# A nanobody against a Phyllobacteriaceae head-tail connector protein

Target sequence (possibly one domain of the protein): MAEPVTLADLKLFARIDDDAEDALITALGVSAREFIEQATGHTFDETAPERAKLAIKGLTAHWFENRTPLGTIPENGPPLPMHVRSIIHQLTDWTKLGEPEPTP

Starting nanobody sequence: QVQLQESGGGLVQPGGSLTLSCAASGYTSSLLAMGWFRQAPGKENEGVAAIHLLVGITTYADSVKGRFTISRDNAKDTVYLRMNSLKPEDTAIYYCASAKGLDGGRMRPDYWGQGTQVTVSS

The site centers on the target's helical stretches at Phe35 to Thr40 and Ile88 to His89, and on the loop carrying Trp94 and Leu97. The nanobody, a 122-residue VHH numbered sequentially, approaches with all three CDR loops. CDR1 lies against Gln38 and Ala39, CDR2 gathers around Trp94, and CDR3 forms backbone hydrogen bonds with Gln38 and Gly41.

All structures and outcomes here, including every statement about binding, come from computed predictions and not from measurement. Each variant is compared with the template, the best design up to that point. Edits always refer to nanobody residues.

## CDR1 and CDR2 against the target's helices

The first variant, p.His52Ile in CDR2, is strongly disfavored by the calculation. In the template, His52 hydrogen-bonds to the backbone of target Ala39 and rests against Trp94. Isoleucine has neither a ring nor a polar side-chain atom, and the variant yields no reliable pose. Either feature could matter, and the template keeps histidine.

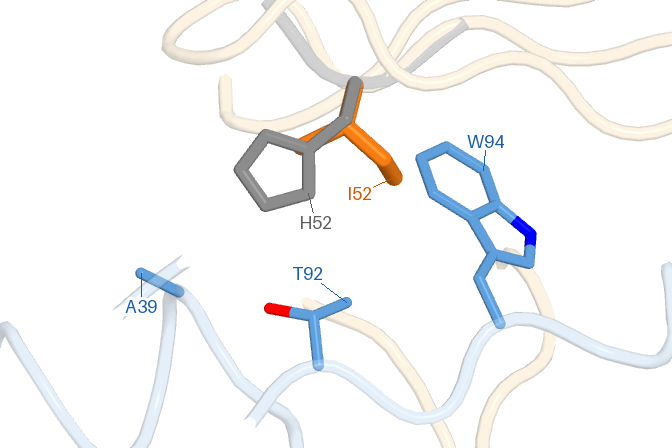
The p.His52Ile variant is laid onto the template's pose near Ala39, Thr92 and Trp94, with the old side chain gray, the new one orange and target residues blue. These views use one predicted model apiece and draw its polar contacts as dashes; the text goes by what most predictions agree on, which may be fewer bonds.

With p.Leu32Lys in CDR1, the modelled interface improves. Leu32 lies against target Gln38 and Ala39, whereas lysine touches Ala39 and reaches Phe35. Its long hydrocarbon stem can cover a nonpolar surface while its charged tip stays in water, which may explain the gain. Although framework Phe37 loses contact with target Pro100, this variant becomes the template.

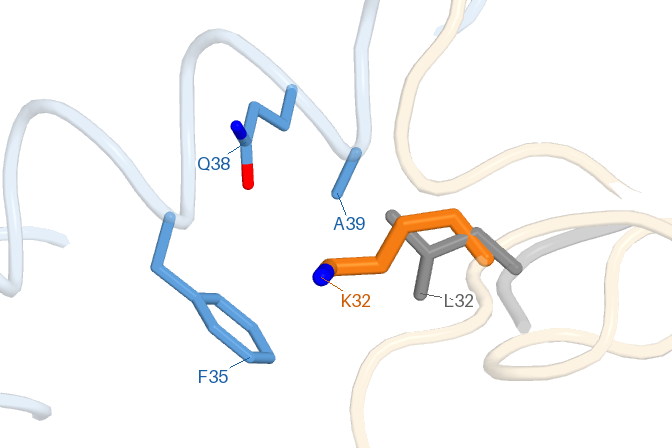
The p.Leu32Lys edit is shown with target Phe35, Gln38 and Ala39.

The paired CDR2 edits p.Leu54Ile and p.Ile57Val are favored by the calculation. Position 54 keeps target Phe35 but gives up Leu80 and a backbone hydrogen bond to Arg85. The smaller Val57 keeps Trp94 and releases His89 and Thr92.

Elsewhere, nanobody Lys32 gains a hydrogen bond to Gln38, Phe37 regains Pro100, and Ala50 moves from Trp94 to Leu97, while Ala33 and Thr59 also leave Trp94. The benefit may lie in this resettling of the interface. Neither edit can be credited alone, and both are carried forward.

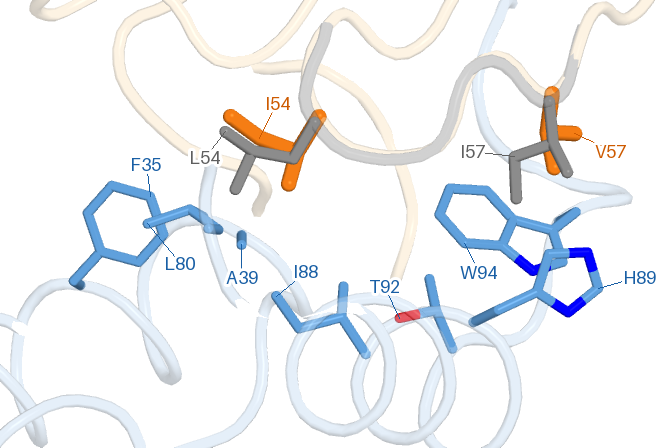
The p.Leu54Ile and p.Ile57Val edits are shown with target Phe35, Ala39, Leu80, Ile88, His89, Thr92 and Trp94.

## Around target Gly41 and the Trp94 loop

The modelled interface deteriorates sharply with p.Gly104Glu in CDR3. In this template, Gly104 only grazes target Gly41 and Lys96, and glutamate merely brushes Gly41. The pose shifts, however: nanobody Lys32 loses its hydrogen bond to Gln38, Ile54 leaves Phe35, and Ala50 returns from Leu97 to Trp94. The loop probably needs glycine's small size or backbone freedom here, so Gly104 stays.

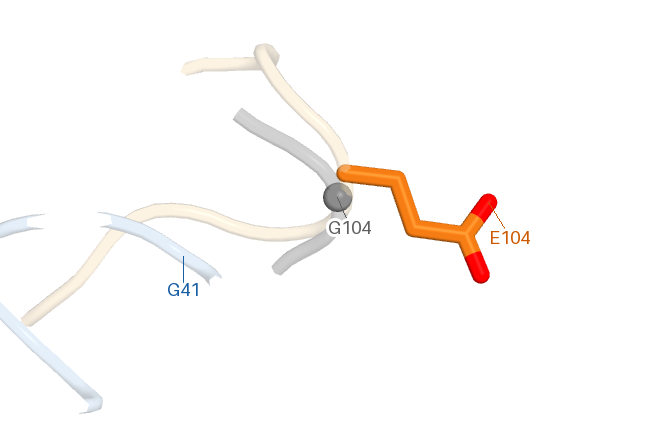
The p.Gly104Glu edit is shown beside target Gly41.

Repeated on the current template, p.His52Ile is again heavily disfavored by the calculation. His52 now sits against target Ala39, Trp94 and Leu97 and still bonds to the Ala39 backbone. Once more, isoleucine gives no dependable pose, suggesting that the adopted edits have not reduced the need for histidine.

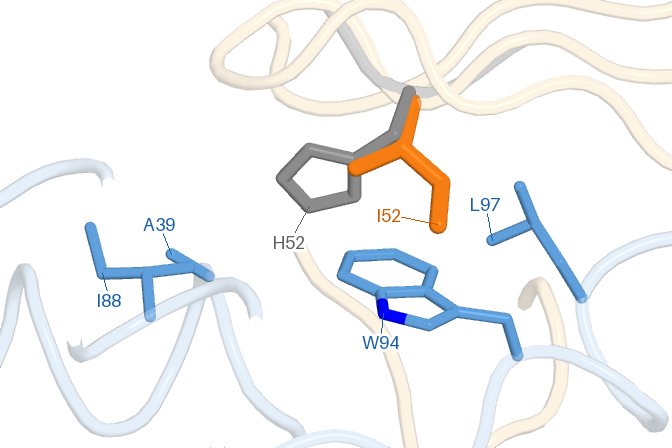
The p.His52Ile variant is laid onto the template's pose among target Ala39, Ile88, Trp94 and Leu97.

The CDR2 edit p.Thr59Trp improves the modelled interface. Threonine touches only target Leu97, while tryptophan spreads along Thr95, Lys96, Leu97, Gly98 and Glu99 and hydrogen-bonds to the Thr95 backbone. An extended loop offers both surface to cover and exposed carbonyls, which plausibly suits a broad indole ring with an NH donor. Trp59 joins the template.

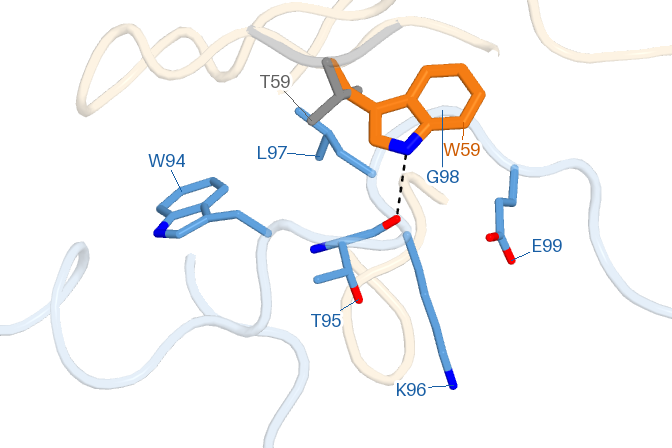
The p.Thr59Trp edit is shown along the target loop from Trp94 to Glu99.

## CDR3 between target Gln38 and Glu101

In CDR3, p.Arg108Tyr is disfavored by the calculation. Arginine scarcely reaches target Glu101, and tyrosine lies more firmly against it. Yet nanobody Val55 loses His89, and both Trp59 and Arg106 lose Lys96. The new contact may not repay these losses, or the removal of a positive charge near an acidic stretch. The edit is dropped.

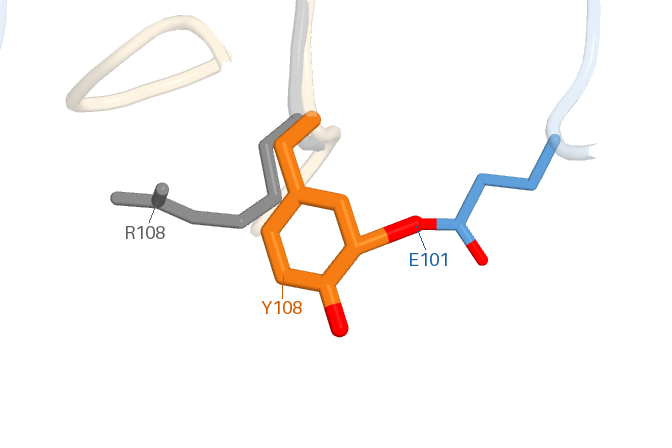
The p.Arg108Tyr edit is shown beside target Glu101.

The calculation is indifferent to p.Arg108Lys. Like arginine, lysine makes only glancing contact with target Glu101. Together with the tyrosine result, this suggests that a flexible, positive side chain suits the position, with no particular need for arginine. The template is unchanged.

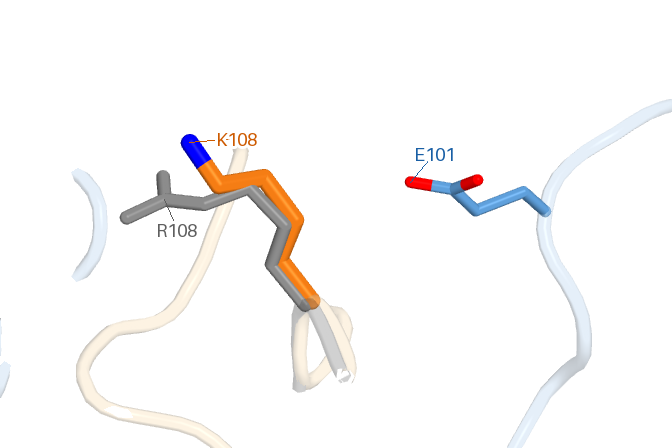
The p.Arg108Lys edit is shown beside target Glu101.

When p.Gly101Arg and p.Leu102Gly are combined, the modelled interface deteriorates severely. Nanobody Gly101 hardly touches target Gln38, but Leu102 forms a backbone-to-backbone hydrogen bond with it and nestles against Thr40 and Leu97. The variant has no trustworthy pose. Arginine might crowd the loop, or glycine might remove a hydrophobic anchor. The pair cannot separate these explanations, and neither edit is kept.

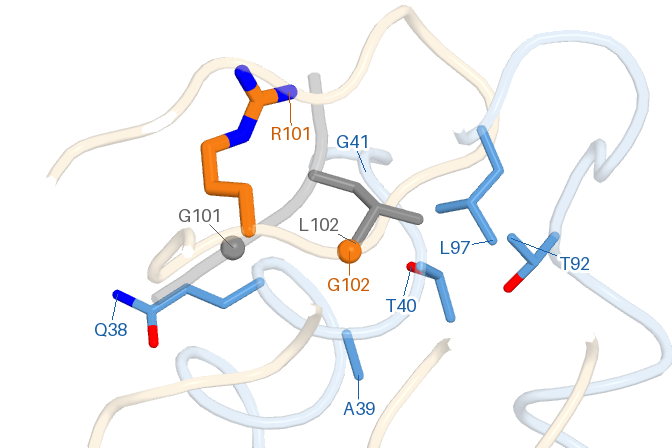
The p.Gly101Arg and p.Leu102Gly edits are shown with target Gln38 to Gly41, Thr92 and Leu97.

With p.Asp103Ile, the modelled interface is about as good as before. Asp103 sits near target Glu101, a like charge, while isoleucine finds no lasting partner. Nanobody Trp59 also loses its packing on Thr95, and Gly104 loses the backbone hydrogen bond to Gly41 that it makes in this template. Relief of repulsion may roughly cancel these losses. Asp103 remains.

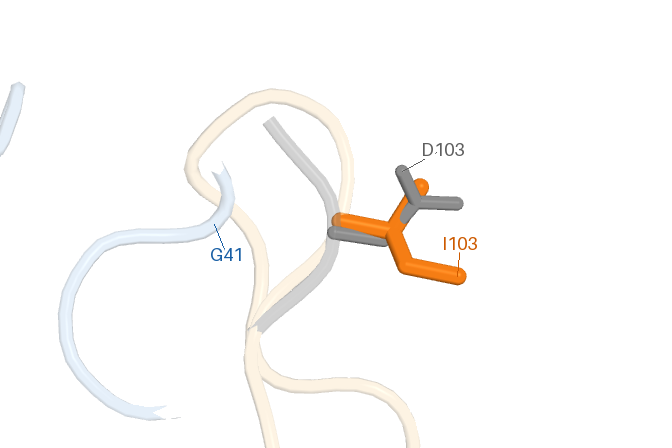
The p.Asp103Ile edit is shown with target Gly41.

The charge reversal p.Arg106Glu is strongly disfavored by the calculation. Despite the nearby positive charge of target Lys96, Arg106 lies along Lys96, Glu99 and Pro102, forms a salt bridge with Glu99, and hydrogen-bonds to the Pro100 backbone. Glutamate makes its own salt bridge with Lys96 and touches Leu97 and Gly98, but loses the hold on Glu99 to Pro102. Nanobody His52 also leaves Leu97.

Arginine's reach and hydrogen-bond donors appear to be worth more than pairing with Lys96, and it is retained.

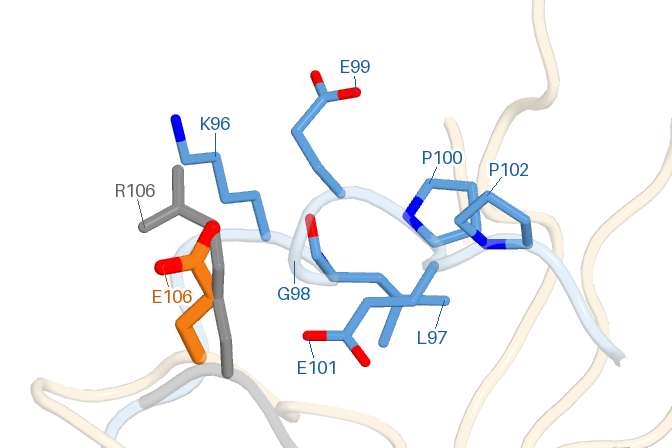
The p.Arg106Glu edit is shown along the target stretch from Lys96 to Pro102.

## Binder side chains near target Ala39 and Leu97

The variant p.Leu102Phe is neither favored nor disfavored by the calculation. Phenylalanine keeps target Leu97 and trades Thr40 and the Gln38 backbone bond for contact with Ala39 and Trp94. Nanobody Lys32 loses its Gln38 hydrogen bond, His52 leaves Leu97, and Val55 leaves Trp94. Another large hydrophobic residue seems to fit, though at some cost to its neighbors. The template keeps leucine.

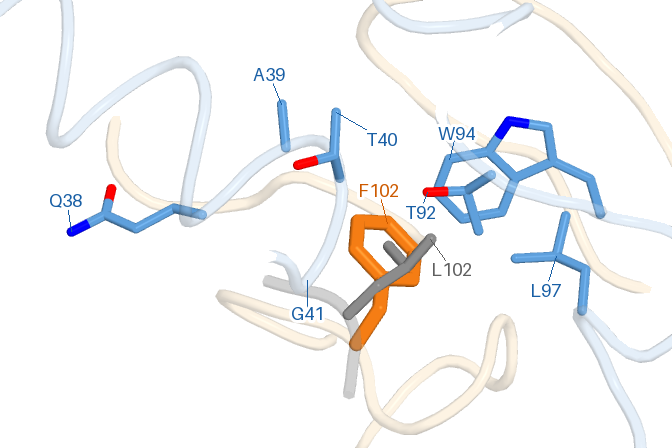
The p.Leu102Phe edit is shown with target Gln38 to Gly41, Thr92, Trp94 and Leu97.

Under p.Leu102Ser, the modelled interface deteriorates greatly. Serine preserves the backbone bond to target Gln38 and adds hydrogen bonds to the backbones of Thr40 and Gly41. However, leucine's packing against Thr40 and Leu97 disappears, as does the bond from nanobody Arg106 to Pro100.

Hydrogen bonds made at an interface largely replace those made with water, so they may compensate poorly for lost nonpolar burial. A need for hydrophobic bulk would also fit the phenylalanine and glycine variants. Leu102 stays.

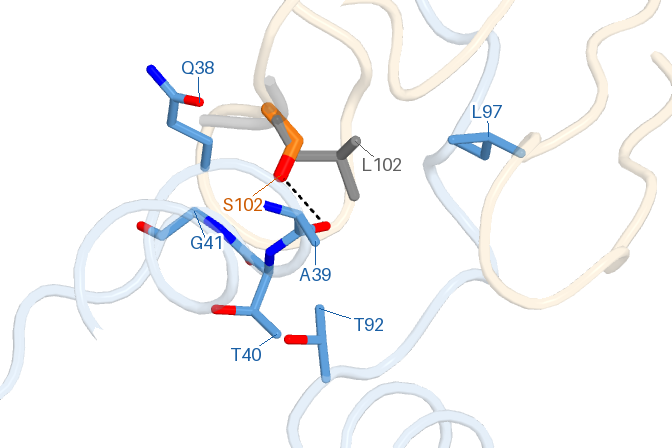
The p.Leu102Ser edit is shown with target Gln38 to Gly41, Thr92 and Leu97.

In CDR1, p.Ala33Arg is disfavored by a wide margin in the calculation. Alanine makes only faint contact with target Leu97, yet arginine leaves the complex without a credible pose. A long, charged side chain probably has no room so near the hydrophobic center. Light contact need not mean free space, and alanine is kept.

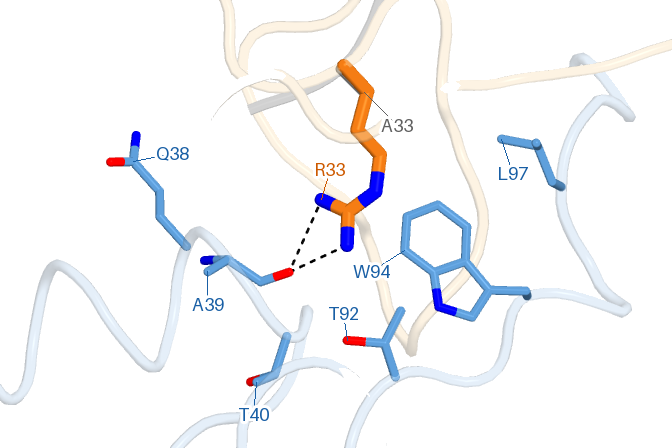
The p.Ala33Arg edit is shown with target Gln38 to Thr40, Thr92, Trp94 and Leu97.

The CDR3 edit p.Lys100Tyr leaves the modelled interface essentially level. Both side chains only skim target Gln38, and nanobody Gly104 loses its backbone bond to Gly41 without an evident penalty. Position 100 appears peripheral, and the template retains lysine.

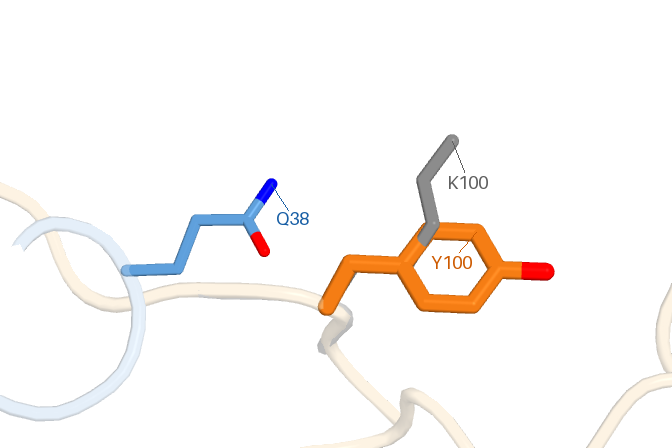
The p.Lys100Tyr edit is shown beside target Gln38.

Back in CDR2, p.His52Val makes the modelled interface deteriorate drastically. Valine cannot reproduce histidine's hydrogen bond to target Ala39 and offers less surface to Trp94 and Leu97. As with isoleucine, no convincing pose emerges, so a smaller branched side chain appears no more suitable. His52 stays.

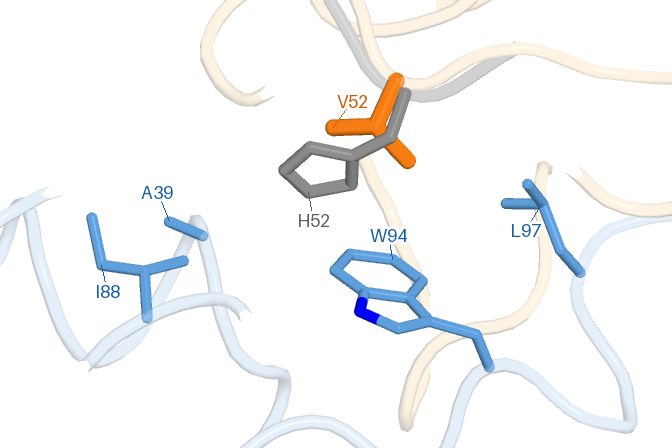
The p.His52Val variant is laid onto the template's pose among target Ala39, Ile88, Trp94 and Leu97.

## The Trp94 loop and its flanks

Together, p.Val57Thr and p.Arg106Ile are strongly disfavored by the calculation. Threonine rests on target Trp94, as valine does. Ile106 touches Lys96, Leu97 and Gly98 but loses the Glu99 salt bridge, the Pro100 hydrogen bond and contact with Pro102, while nanobody His52 leaves Leu97. The resemblance to p.Arg106Glu points to the loss of arginine, although a cost from threonine cannot be excluded. Both edits are set aside.

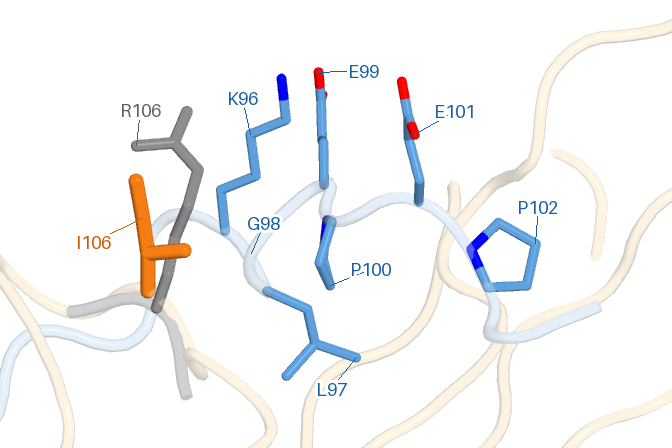
The p.Arg106Ile edit is shown along the target stretch from Lys96 to Pro102.

With p.His52Phe, the modelled interface deteriorates steeply. Phenylalanine keeps contact with target Ala39, Trp94 and Leu97 and adds Ile88, but cannot hydrogen-bond to Ala39. Nanobody Ile54 gains Arg85, while Val55 loses Ile88 and Gly104 loses its bond to Gly41. A ring alone is evidently insufficient. Every replacement tried at position 52 lacks histidine's hydrogen bond, making its loss the likeliest shared cause. Histidine is retained.

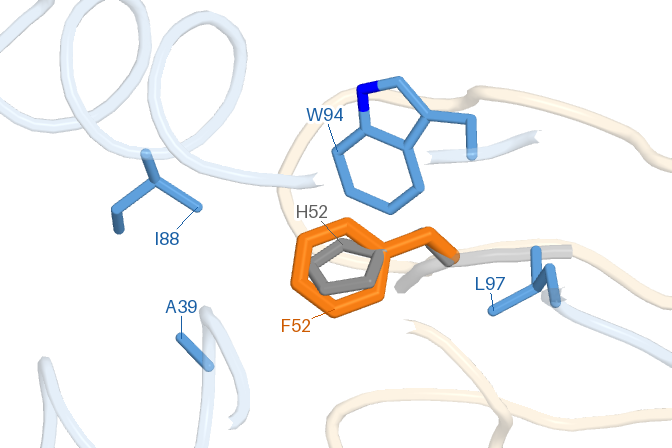
The p.His52Phe edit is shown among target Ala39, Ile88, Trp94 and Leu97.

## The whole interface

The best design carries p.Leu32Lys, p.Leu54Ile, p.Ile57Val and p.Thr59Trp. The calculation strongly favors it over the starting nanobody, and its interface is predicted with confidence.

Final nanobody sequence: QVQLQESGGGLVQPGGSLTLSCAASGYTSSLKAMGWFRQAPGKENEGVAAIHLIVGVTWYADSVKGRFTISRDNAKDTVYLRMNSLKPEDTAIYYCASAKGLDGGRMRPDYWGQGTQVTVSS

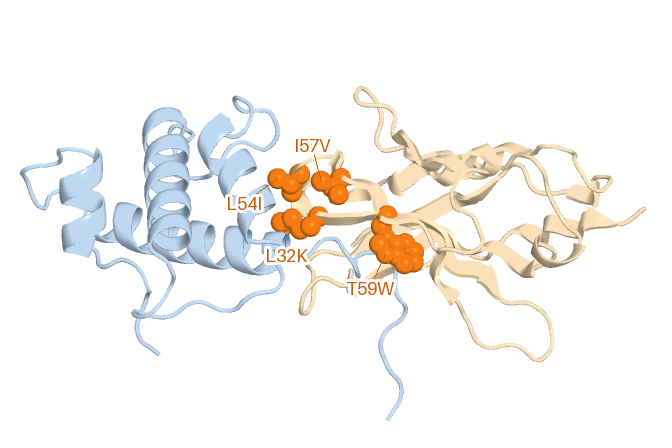
The final complex is shown with the target pale blue, the nanobody pale orange and side chains that differ from the start as orange spheres.

## What the target wants

The predictions favor hydrophobic cover for target Ala39, Trp94 and Leu97, combined with well-placed polar groups. On the nanobody, that means histidine at 52 to bond to the Ala39 backbone and a large nonpolar residue, leucine or phenylalanine, at 102. Along the target's loop, they favor tryptophan at 59 and arginine at 106, which reaches Glu99 and Pro100. The backbones of nanobody Gly105 and Met107 add hydrogen bonds to Leu97, though neither position is varied here.

Toward the target's helices, the predictions favor lysine at 32, against Phe35 and Gln38. They also favor Ile54 and Val57 as a pair, flanking Val55, which covers Arg85, Ile88, His89 and Trp94. Positions 100 and 103 accept the replacements tried, and 108 accepts lysine but fares worse with tyrosine.

The predictions argue against large charged residues in place of Ala33 or Gly104, purely nonpolar side chains at 52, small ones at 102, and giving up arginine at 106. A new hydrogen bond, salt bridge or packing contact should always be weighed against what it displaces.